# Side-chain preferences of a nanobody designed against a halobacterial protein

A valine at the very end of the target chain gives this largely helical site a hydrophobic tip, set apart from its acidic patch. The target is a pterin-binding domain-containing protein from Halobacteria, possibly a single domain of it, and the binder is a 119-residue nanobody.

Target sequence: MTRDELANASDLLESAAETTSGDAADRLTEIASQIERLATADRGPDHGRLARWQNALGEVKADVDEATGETIEEALDAIVAYRSTVDGV

Starting nanobody: EVQLVESGGGLVQPGRSLTLSCAASGFTFSRSVLGWYRQAPGKQRELVAAIIGTHISYADSVKGRFTISRDNAKNSIYLQMNSLRPEDTALYYCARIEYLGDGGILAVWGQGTQVTVSS

Here is the predicted structure of the unmutated complex.
């Protein structure tokens, strides 16, 4: 099964990585790959995994320009939208 | 102090429509999720619909029948419920959810509004 909001977040982060460079681009690409893998896995990410992605992306957002940061923020919103479907609320 | 006040519940026949409203007051964080949850007797509270920014999530059981919307000027969210079924019978809660960095979740709930779908 495909988890649409996670796939959306991965696509957005790949786009963000294309608009920045260095360590930020590397981190964005790595996180996007992790998200893409779990978007189609048998079991999706739990709240802990999702929180770690949110934390890491918040750190990257602080180090990039405004346009790249807006793309990261849209990916963060997609992750939270997915997180709203995860049990434990 | 965050407060959430639901309204619009009632008794309706199957196939009919109902609109729920939730007025929110107090402060909100930019990454807070607003949403509707429901709880039928003997069941766990479950997501119905949630909104953050332009992103919307629906439970599979309500997709195509329910629509969540937000009016920022009125600090309110709404749930348009069409094609109601007896299994939609539940206490419907408005909620504000904060997803925490340690994996925790903080929720503020309203008192709920009862929706009963029966012939």
């Amino acid at each position: 099964m495909t988890r649409d909001e996670l796939a959306n977040a991965s696509d957005l982060l790949e786009s963000a990585a294309e608009t920045t460079s260095g360590d930020a681009a590397d981190r964005l690409t790595e996180i996007a790959s992790q998200i893409e893998r779990l978007a189609t896995a048998d079991r999706g990410p739990d709240h802990g995994r999702l929180a770690r992605w949110q934390n890491a992306l918040g750190e990257v957002k602080a180090d990039v320009d405004e346009a790249t940061g807006e793309t990261i923020e849209e990916a963060l919103d997609a992750i939270v939208a997915y997180r709203s479907t995860v049990d434990g609320v | 102090e965050v407060q959430l006040v639901e309204s619009g519940g009632g008794l309706v026949q199957p196939g009919r429509s109902l609109t729920l409203s939730c007025a929110a007051s107090g402060f909100t964080f930019s990454r807070s999720v607003l949403g509707w949850y429901r709880q039928a007797p003997g069941k766990q509270r479950e997501l119905v619909a949630a909104i953050i920014g332009t992103h919307i999530s629906y439970a599979d059981s309500v997709k195509g029948r329910f629509t969540i919307s937000r009016d920022n000027a009125k600090n309110s969210i709404y749930l348009q419920m069409n094609s109601l079924r007896p299994e939609d019978t539940a206490l419907y809660y408005c909620a504000r959810i904060e997803y925490l960095g340690d994996g925790g979740i903080l929720a503020v709930w309203g008192q709920g509004t009862q929706v009963t779908v029966s012939s």

All structures and binding outcomes here come from computed models of the complex, and none is measured. Residues are numbered sequentially along each chain, without an antibody scheme, and belong to the binder unless marked as the target's.

At the start, CDR1 meets target E73 and D77, CDR2 lies along the same helix, and CDR3 reaches target H47, N55, R83 and V89. Each mutant is compared with its parent, the best design up to that point.

## CDR contacts along the target helices

The first mutant is V33->L + H55->A + G101->N. V33 in CDR1 grazes target V80, H55 in CDR2 hydrogen-bonds to target E5 and lies against D77 and A78, and the G101 backbone in CDR3 bonds to target N55. The predicted hold on the target is much tighter, and this mutant becomes the parent. L33 rests on target V80 and S84, A55 keeps only target D77, and N101 adds packing against target N55. Leucine may fill space that valine leaves open, although no change is tested alone.

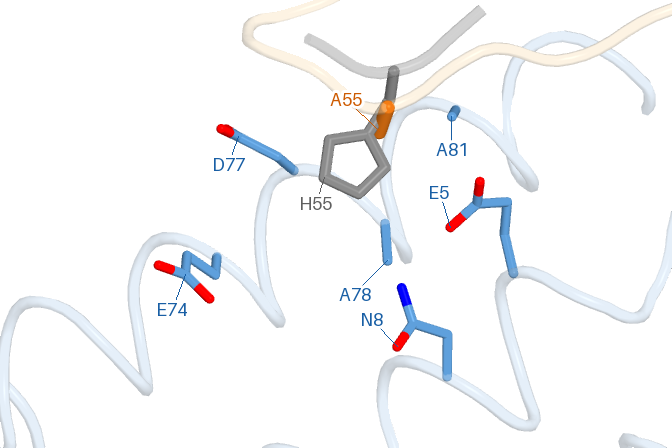
H55->A, with the old side chain gray, the new one orange, and target residues including E5, D77 and A78 blue. Throughout, dashed lines are the polar contacts of just the one model drawn; a bond that most other predictions lack is treated as absent in the text.

In S57->A + I105->L, the CDR2 serine being replaced hydrogen-bonds to target S84 and the A81 backbone, while I105 in CDR3 contacts target H47 and V89. The pair has a roughly neutral influence on predicted binding and is not kept. A57 still touches target A81, and L105 retains target V89. The serine's hydrogen bonds appear dispensable, perhaps because they only replace bonds to water.

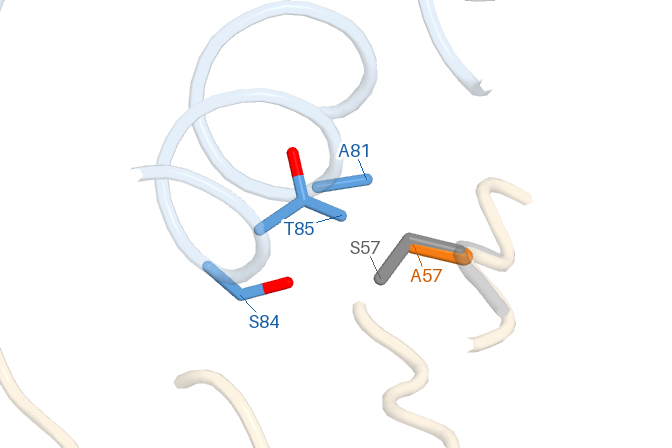
S57->A beside target A81, S84 and T85.

R31->I + I52->L + N101->D alters all three CDRs. R31 forms salt bridges with target E73 and D77, I52 covers target D77 and V80, and N101 meets target N55. Predicted affinity sinks far below that of the parent. No reliable pose emerges, so new contacts cannot be assigned. Removing a positive charge and adding a negative one plausibly suits this acidic target poorly.

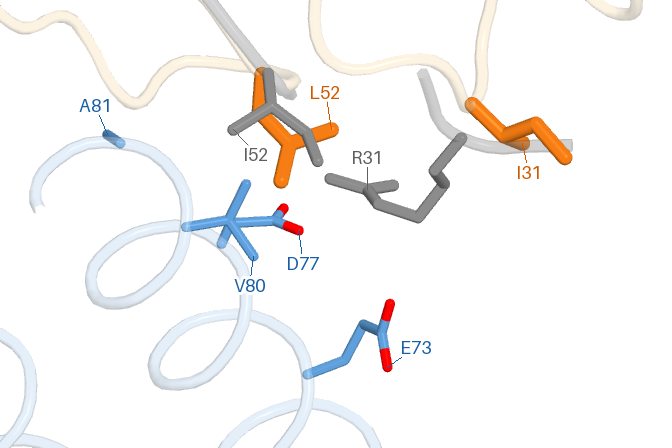
R31->I and I52->L laid onto the parent's pose, near target E73, D77 and V80.

## Around the helix end and the terminal valine

S57->Y + G103->K + I105->H replaces the serine at target A81 and S84, a CDR3 glycine that skims target A51 and R83, and the isoleucine at target H47 and V89. The modelled hold is much looser. The binder cannot be placed with confidence, possibly because large side chains crowd two positions that held small ones.

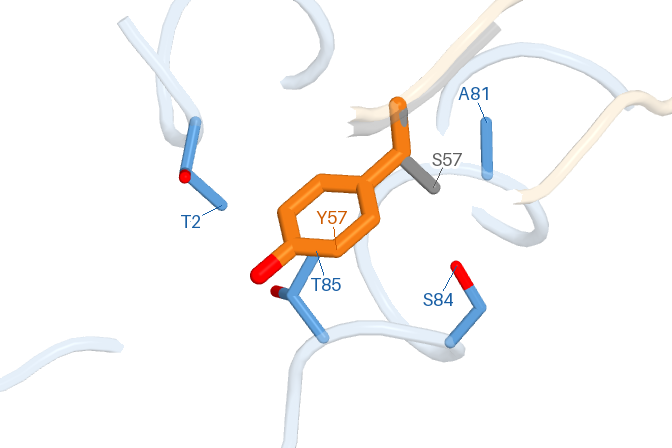
S57->Y superimposed on the parent's pose, with target A81, S84 and T85.

S57->E + Y99->N + I105->S changes the same serine and isoleucine, along with Y99 in CDR3, which lies on target V80 and R83 and bonds to the backbone of target R83 and S84. The combination is predicted to disfavor binding strongly. Without a dependable pose the cause is uncertain, but smaller polar residues at 99 and 105 would remove much of CDR3's nonpolar surface.

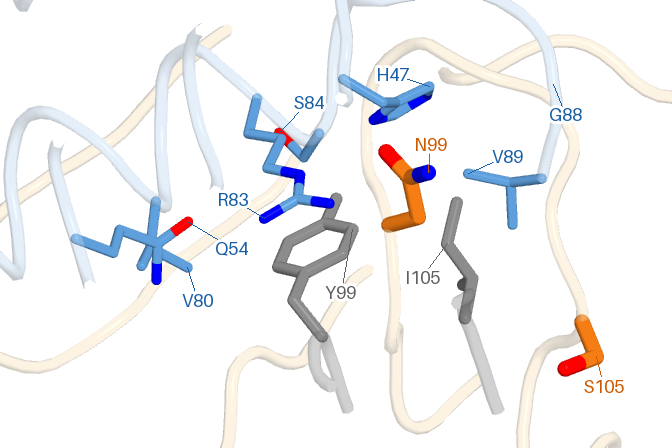
Y99->N and I105->S laid onto the parent's pose, near target H47, V80, R83 and V89.

G53->N + I56->T + S57->A lies wholly in CDR2, where G53 brushes target D77, I56 brushes target E5 and A81, and S57 bonds to target A81 and S84. Expected affinity stays about level, and the parent is retained. N53 gains a hydrogen bond to target D77, while R31 loses its salt bridge to that residue and A57 keeps only packing. These gains and losses may cancel.

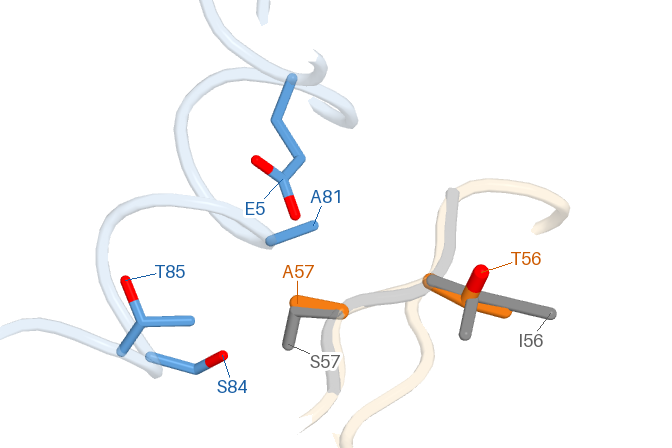
S57->A and I56->T with target E5, A81 and S84.

S57->A + Y99->I + G104->R removes the serine's hydroxyl, the tyrosine on target V80 and R83, and a CDR3 glycine with no lasting contact. The computed hold is neither tighter nor looser, so the parent stands. I99 lies against target R83 and S84, the L100 backbone bonds to target R83, and R104 just reaches target V89. An aromatic ring at 99 seems unnecessary in this setting.

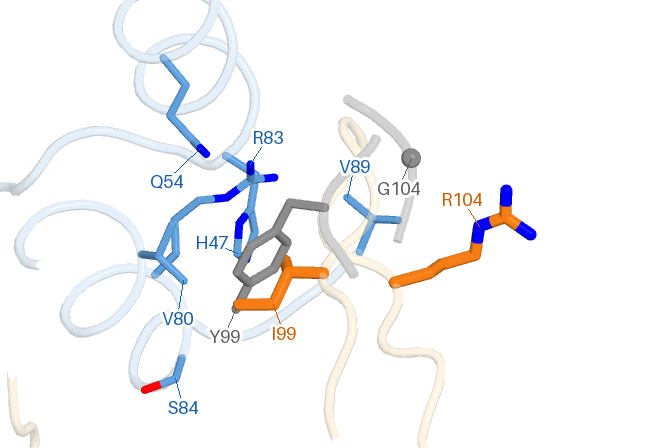
Y99->I and G104->R near target V80, R83, S84 and V89.

## The acidic patch and the CDR3 surface

R31->G + Y99->I replaces the arginine paired with target E73 and D77 and the tyrosine on target V80 and R83. The pair disfavors binding in the model. G31 makes no stable contact, while I99 touches target R83, S84 and V89. Because the preceding mutant tolerates I99, the lost salt bridges are the likelier cause.

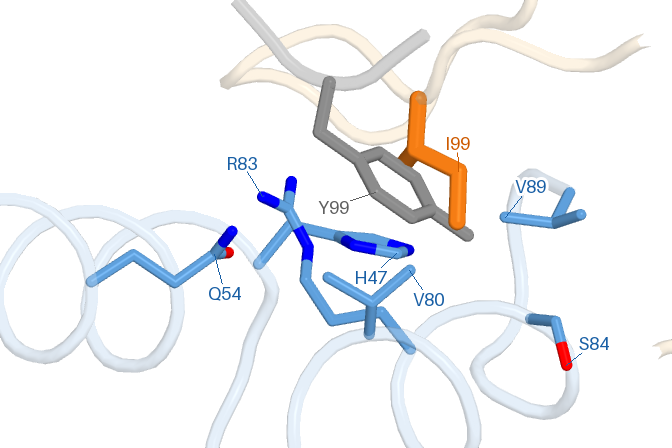
Y99->I among target V80, R83, S84 and V89.

I97->Y + G103->E + I105->L is confined to CDR3. I97 grazes target V89, G103 grazes target A51 and R83, and I105 contacts target H47 and V89. Predicted affinity falls far below the parent's. Y97 reaches target S84, but E103 and L105 only skim target V89, and framework Y37 loses it. L105 is tolerated in an earlier mutant, so the bulk at 97 or the acid at 103 may be disturbing the loop.

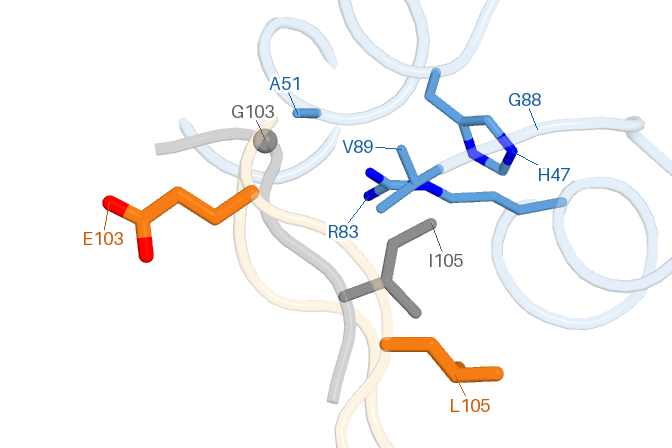
I105->L and G103->E with target H47, A51, R83 and V89.

## The rim and the CDR2 face

I56->T + G104->R changes two peripheral residues: I56 lightly touches target E5 and A81, and G104 has no consistent partner. The predicted hold is tighter, and both changes pass into the new parent. T56 remains marginal and R104 finds no steady contact, so the contacts do not explain the gain. Added positive charge near an acidic target is one possibility, though R104 also appears in an earlier neutral mutant.

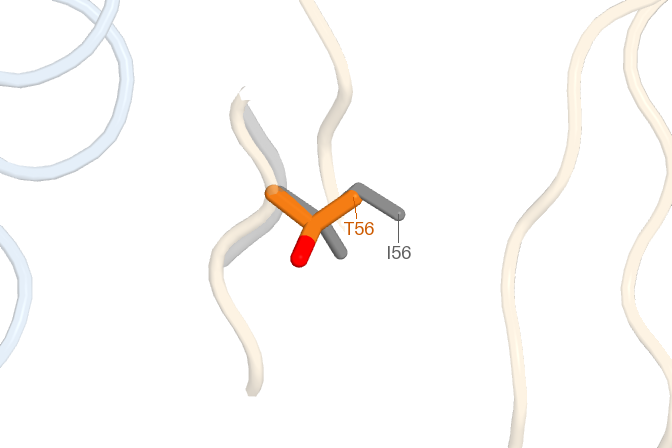
I56->T, with no target residue near enough to draw.

R31->N + A55->W + Y99->D affects the salt bridges to target E73 and D77, the alanine against target D77, and the ring on target V80 and R83. These changes strongly disfavor predicted binding. The model settles on no trustworthy arrangement. Lost charge pairing, crowding at 55 and the cost of burying an acid at 99 could each contribute.

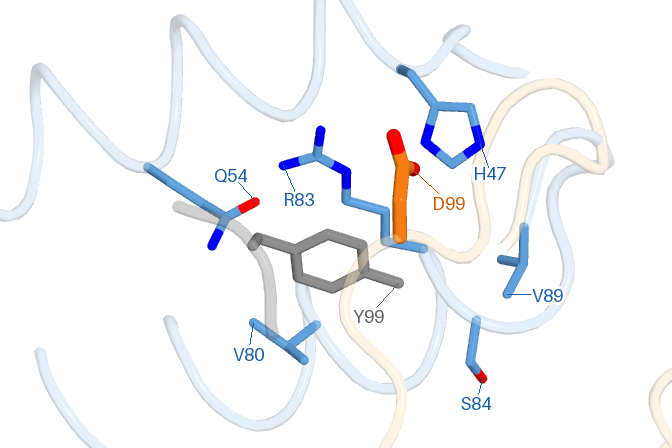
Y99->D laid onto the parent's pose, near target V80, R83 and S84.

In S57->T + I105->M, the original serine bonds to target A81 and S84, and the isoleucine in this parent rests on target H47. Computed affinity drops far below the parent's. T57 bonds instead to target E5 and touches target A81 and T85, while M105 trades target H47 for V89. Both changes look conservative, yet threonine's branch may fit poorly against the helix, and flexible methionine may anchor CDR3 less well.

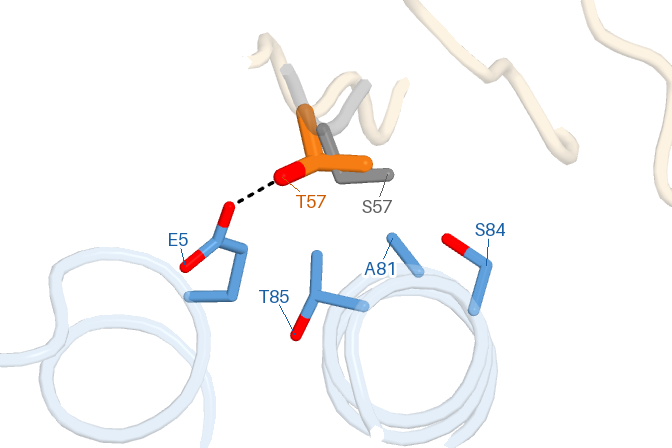
S57->T beside target E5, A81, S84 and T85.

L33->R + A55->L + T56->E replaces the leucine on target V80 and S84, the alanine on target D77, and the threonine near target E5 and A81. The expected hold is much looser. No credible pose results. Arginine would put a charge into a partly nonpolar contact, and E56 could be repelled by target E5.

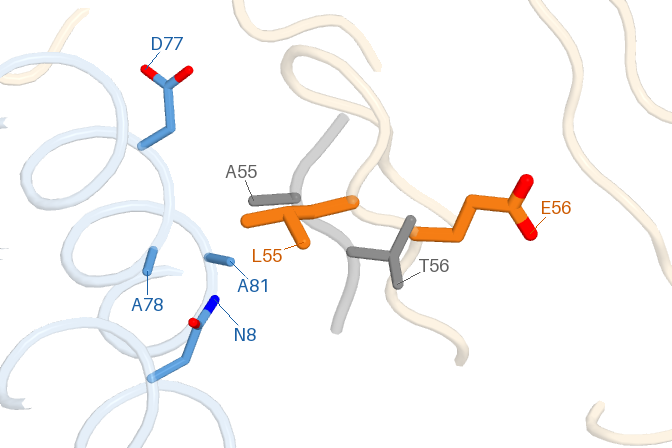
A55->L and T56->E with target D77, A78 and A81.

## The helix from the acidic patch onward

R31->K + G53->N + Y99->I changes the arginine bridging target E73 and D77, the glycine beside target D77, and the tyrosine on target V80 and R83. The set is predicted to disfavor binding. N53 bonds to target D77 and I99 meets target R83 and S84, but K31 holds no steady contact. Since N53 and I99 each occur in neutral mutants, lysine probably fails to replace arginine's broad guanidinium group, despite having the same charge.

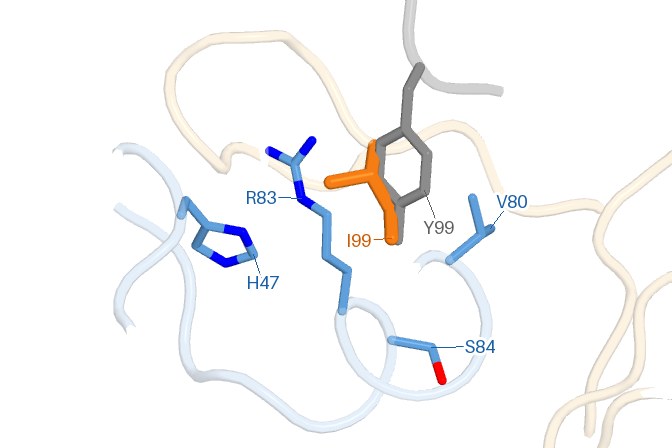
Y99->I near target V80, R83 and S84, with the parent laid onto the mutant's pose.

R31->Y + G53->S + Y99->R starts from the same three residues and contacts. Modelled affinity sinks far below the parent's. The binder's placement is unresolved, but tyrosine cannot supply the salt bridges at 31, and R99 would bring a like charge close to target R83.

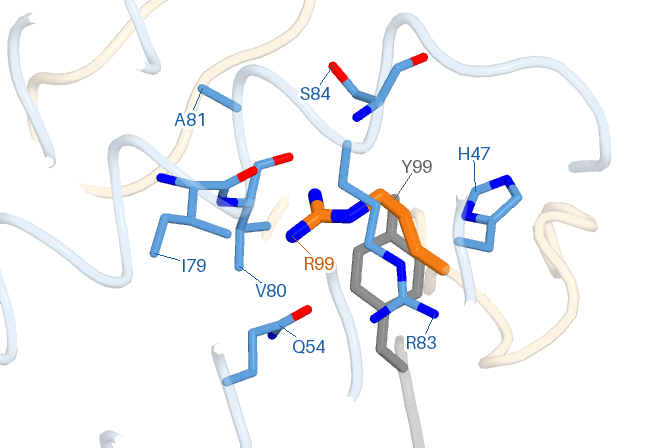
Y99->R superimposed on the parent's pose, with target H47, V80 and R83.

L33->H + I52->L + S57->T runs along the helix, where L33 contacts target V80 and S84, I52 covers target D77 and V80, and S57 bonds to target A81 and S84. The predicted hold is much looser. No reliable complex forms in the model. A polar ring may suit target V80 poorly, and threonine may again be awkward at 57.

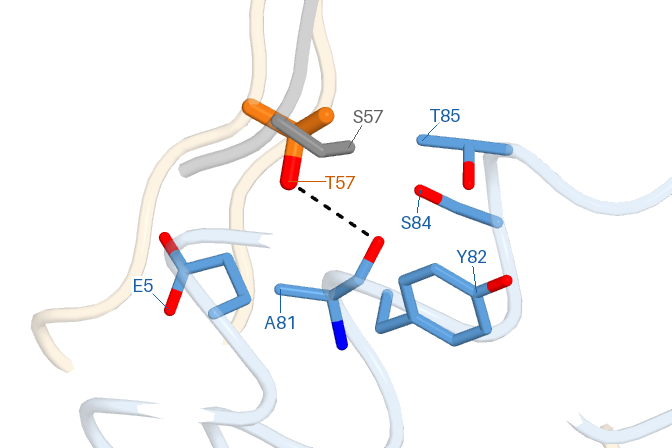
S57->T with target E5, A81, Y82, S84 and T85.

I52->L + G53->P + S57->R changes that isoleucine and serine again, together with the glycine that skims target D77. The combination strongly disfavors computed binding. L52 lies on target D77, V80 and A81, P53 stays marginal, and R57 forms a salt bridge with target E5. These apparently useful contacts do not explain the loss, although backbone strain from proline or bulk at 57 might.

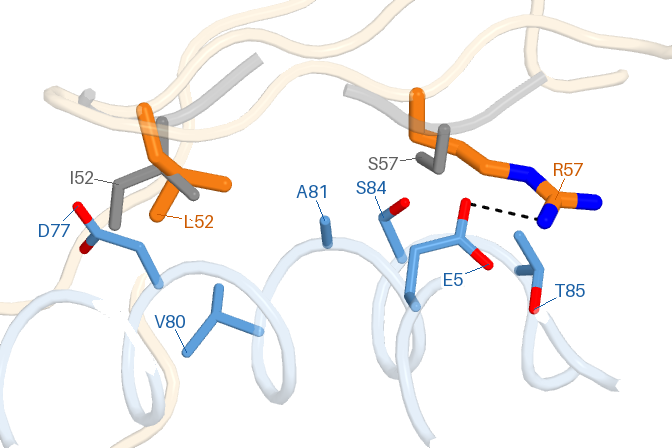
S57->R and I52->L near target E5, D77, V80 and A81.

## CDR3 between the target's histidine and tail

S57->A + Y99->I + I105->F replaces the serine bonded to target A81 and S84, the tyrosine on target V80 and R83, and the isoleucine on target H47. Predicted affinity rises above the parent's, and all three changes are carried forward. A57 touches target E5 and A81, I99 and the L100 backbone engage target R83, and F105 spans target H47, S84 and G88. A57 and I99 occur together in an earlier neutral mutant, which hints at a contribution from the broad phenyl ring, but that mutant also differs at 56.

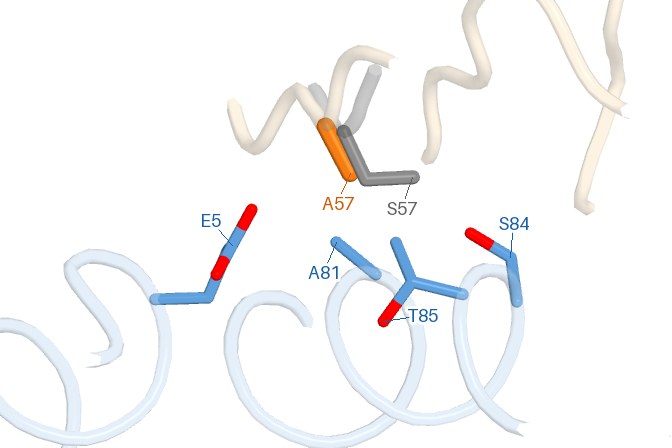
S57->A beside target E5, A81, S84 and T85.

A55->V + L100->H + F105->R replaces that ring, the alanine on target D77, and the leucine whose backbone bonds to target R83. The modelled hold is much looser. V55 adds target A78, and H100 keeps the backbone bond. R105 engages target S84 but leaves H47 and G88, and G103 loses a backbone hydrogen bond with target V89. A weaker grip on the target's tail is a plausible cause.

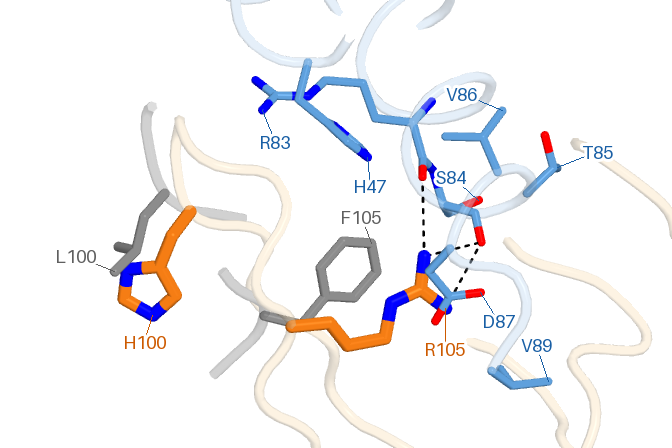
F105->R and L100->H with target H47, R83, S84 and V89.

## The interface as a whole

The best design carries V33->L + H55->A + I56->T + S57->A + Y99->I + G101->N + G104->R + I105->F. Its interface is modelled with confidence, and its predicted binding is far better than that of the starting nanobody.

Final sequence: EVQLVESGGGLVQPGRSLTLSCAASGFTFSRSLLGWYRQAPGKQRELVAAIIGTATAYADSVKGRFTISRDNAKNSIYLQMNSLRPEDTALYYCARIEILNDGRFLAVWGQGTQVTVSS

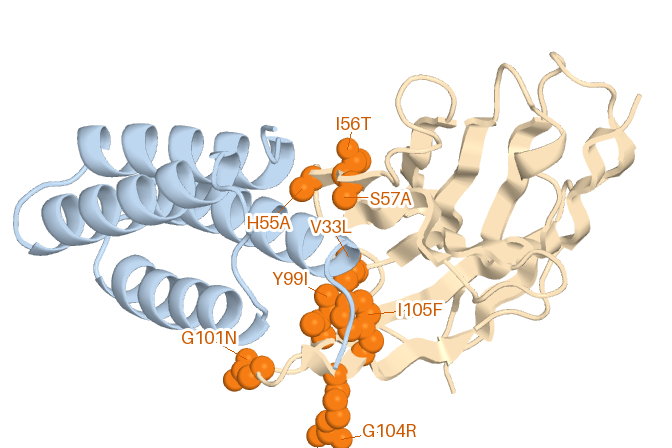
The final complex, with the target pale blue, the binder pale orange, and side chains that differ from the start as orange spheres.

Because the changes always come in groups, preferences at single positions are inferences. At the acidic patch, the predictions favor arginine at binder position 31, paired with target E73 and D77. Every mutant that replaces it fares worse, even with lysine. Along the helix, they favor aliphatic L33 and I52 around target V80, with small residues at 55 and 57 facing target D77 and A81. Every mutant with something larger than serine at 57 fares far worse, even when it gains a hydrogen bond or salt bridge.

In CDR3, the predictions favor isoleucine or tyrosine at 99 against target R83, and phenylalanine at 105 between target H47, S84 and G88. Backbone bonds from L100 to target R83 and from G103 to target V89 complete the site. T56 and R104 are favored as a pair without a clear structural reason. The models argue against charged or polar replacements at 33 and 105, small polar or charged residues at 99, and charged side chains in place of G103. Overall, they favor a compact, largely nonpolar surface along the helix, with an arginine at one end and an aromatic ring at the other.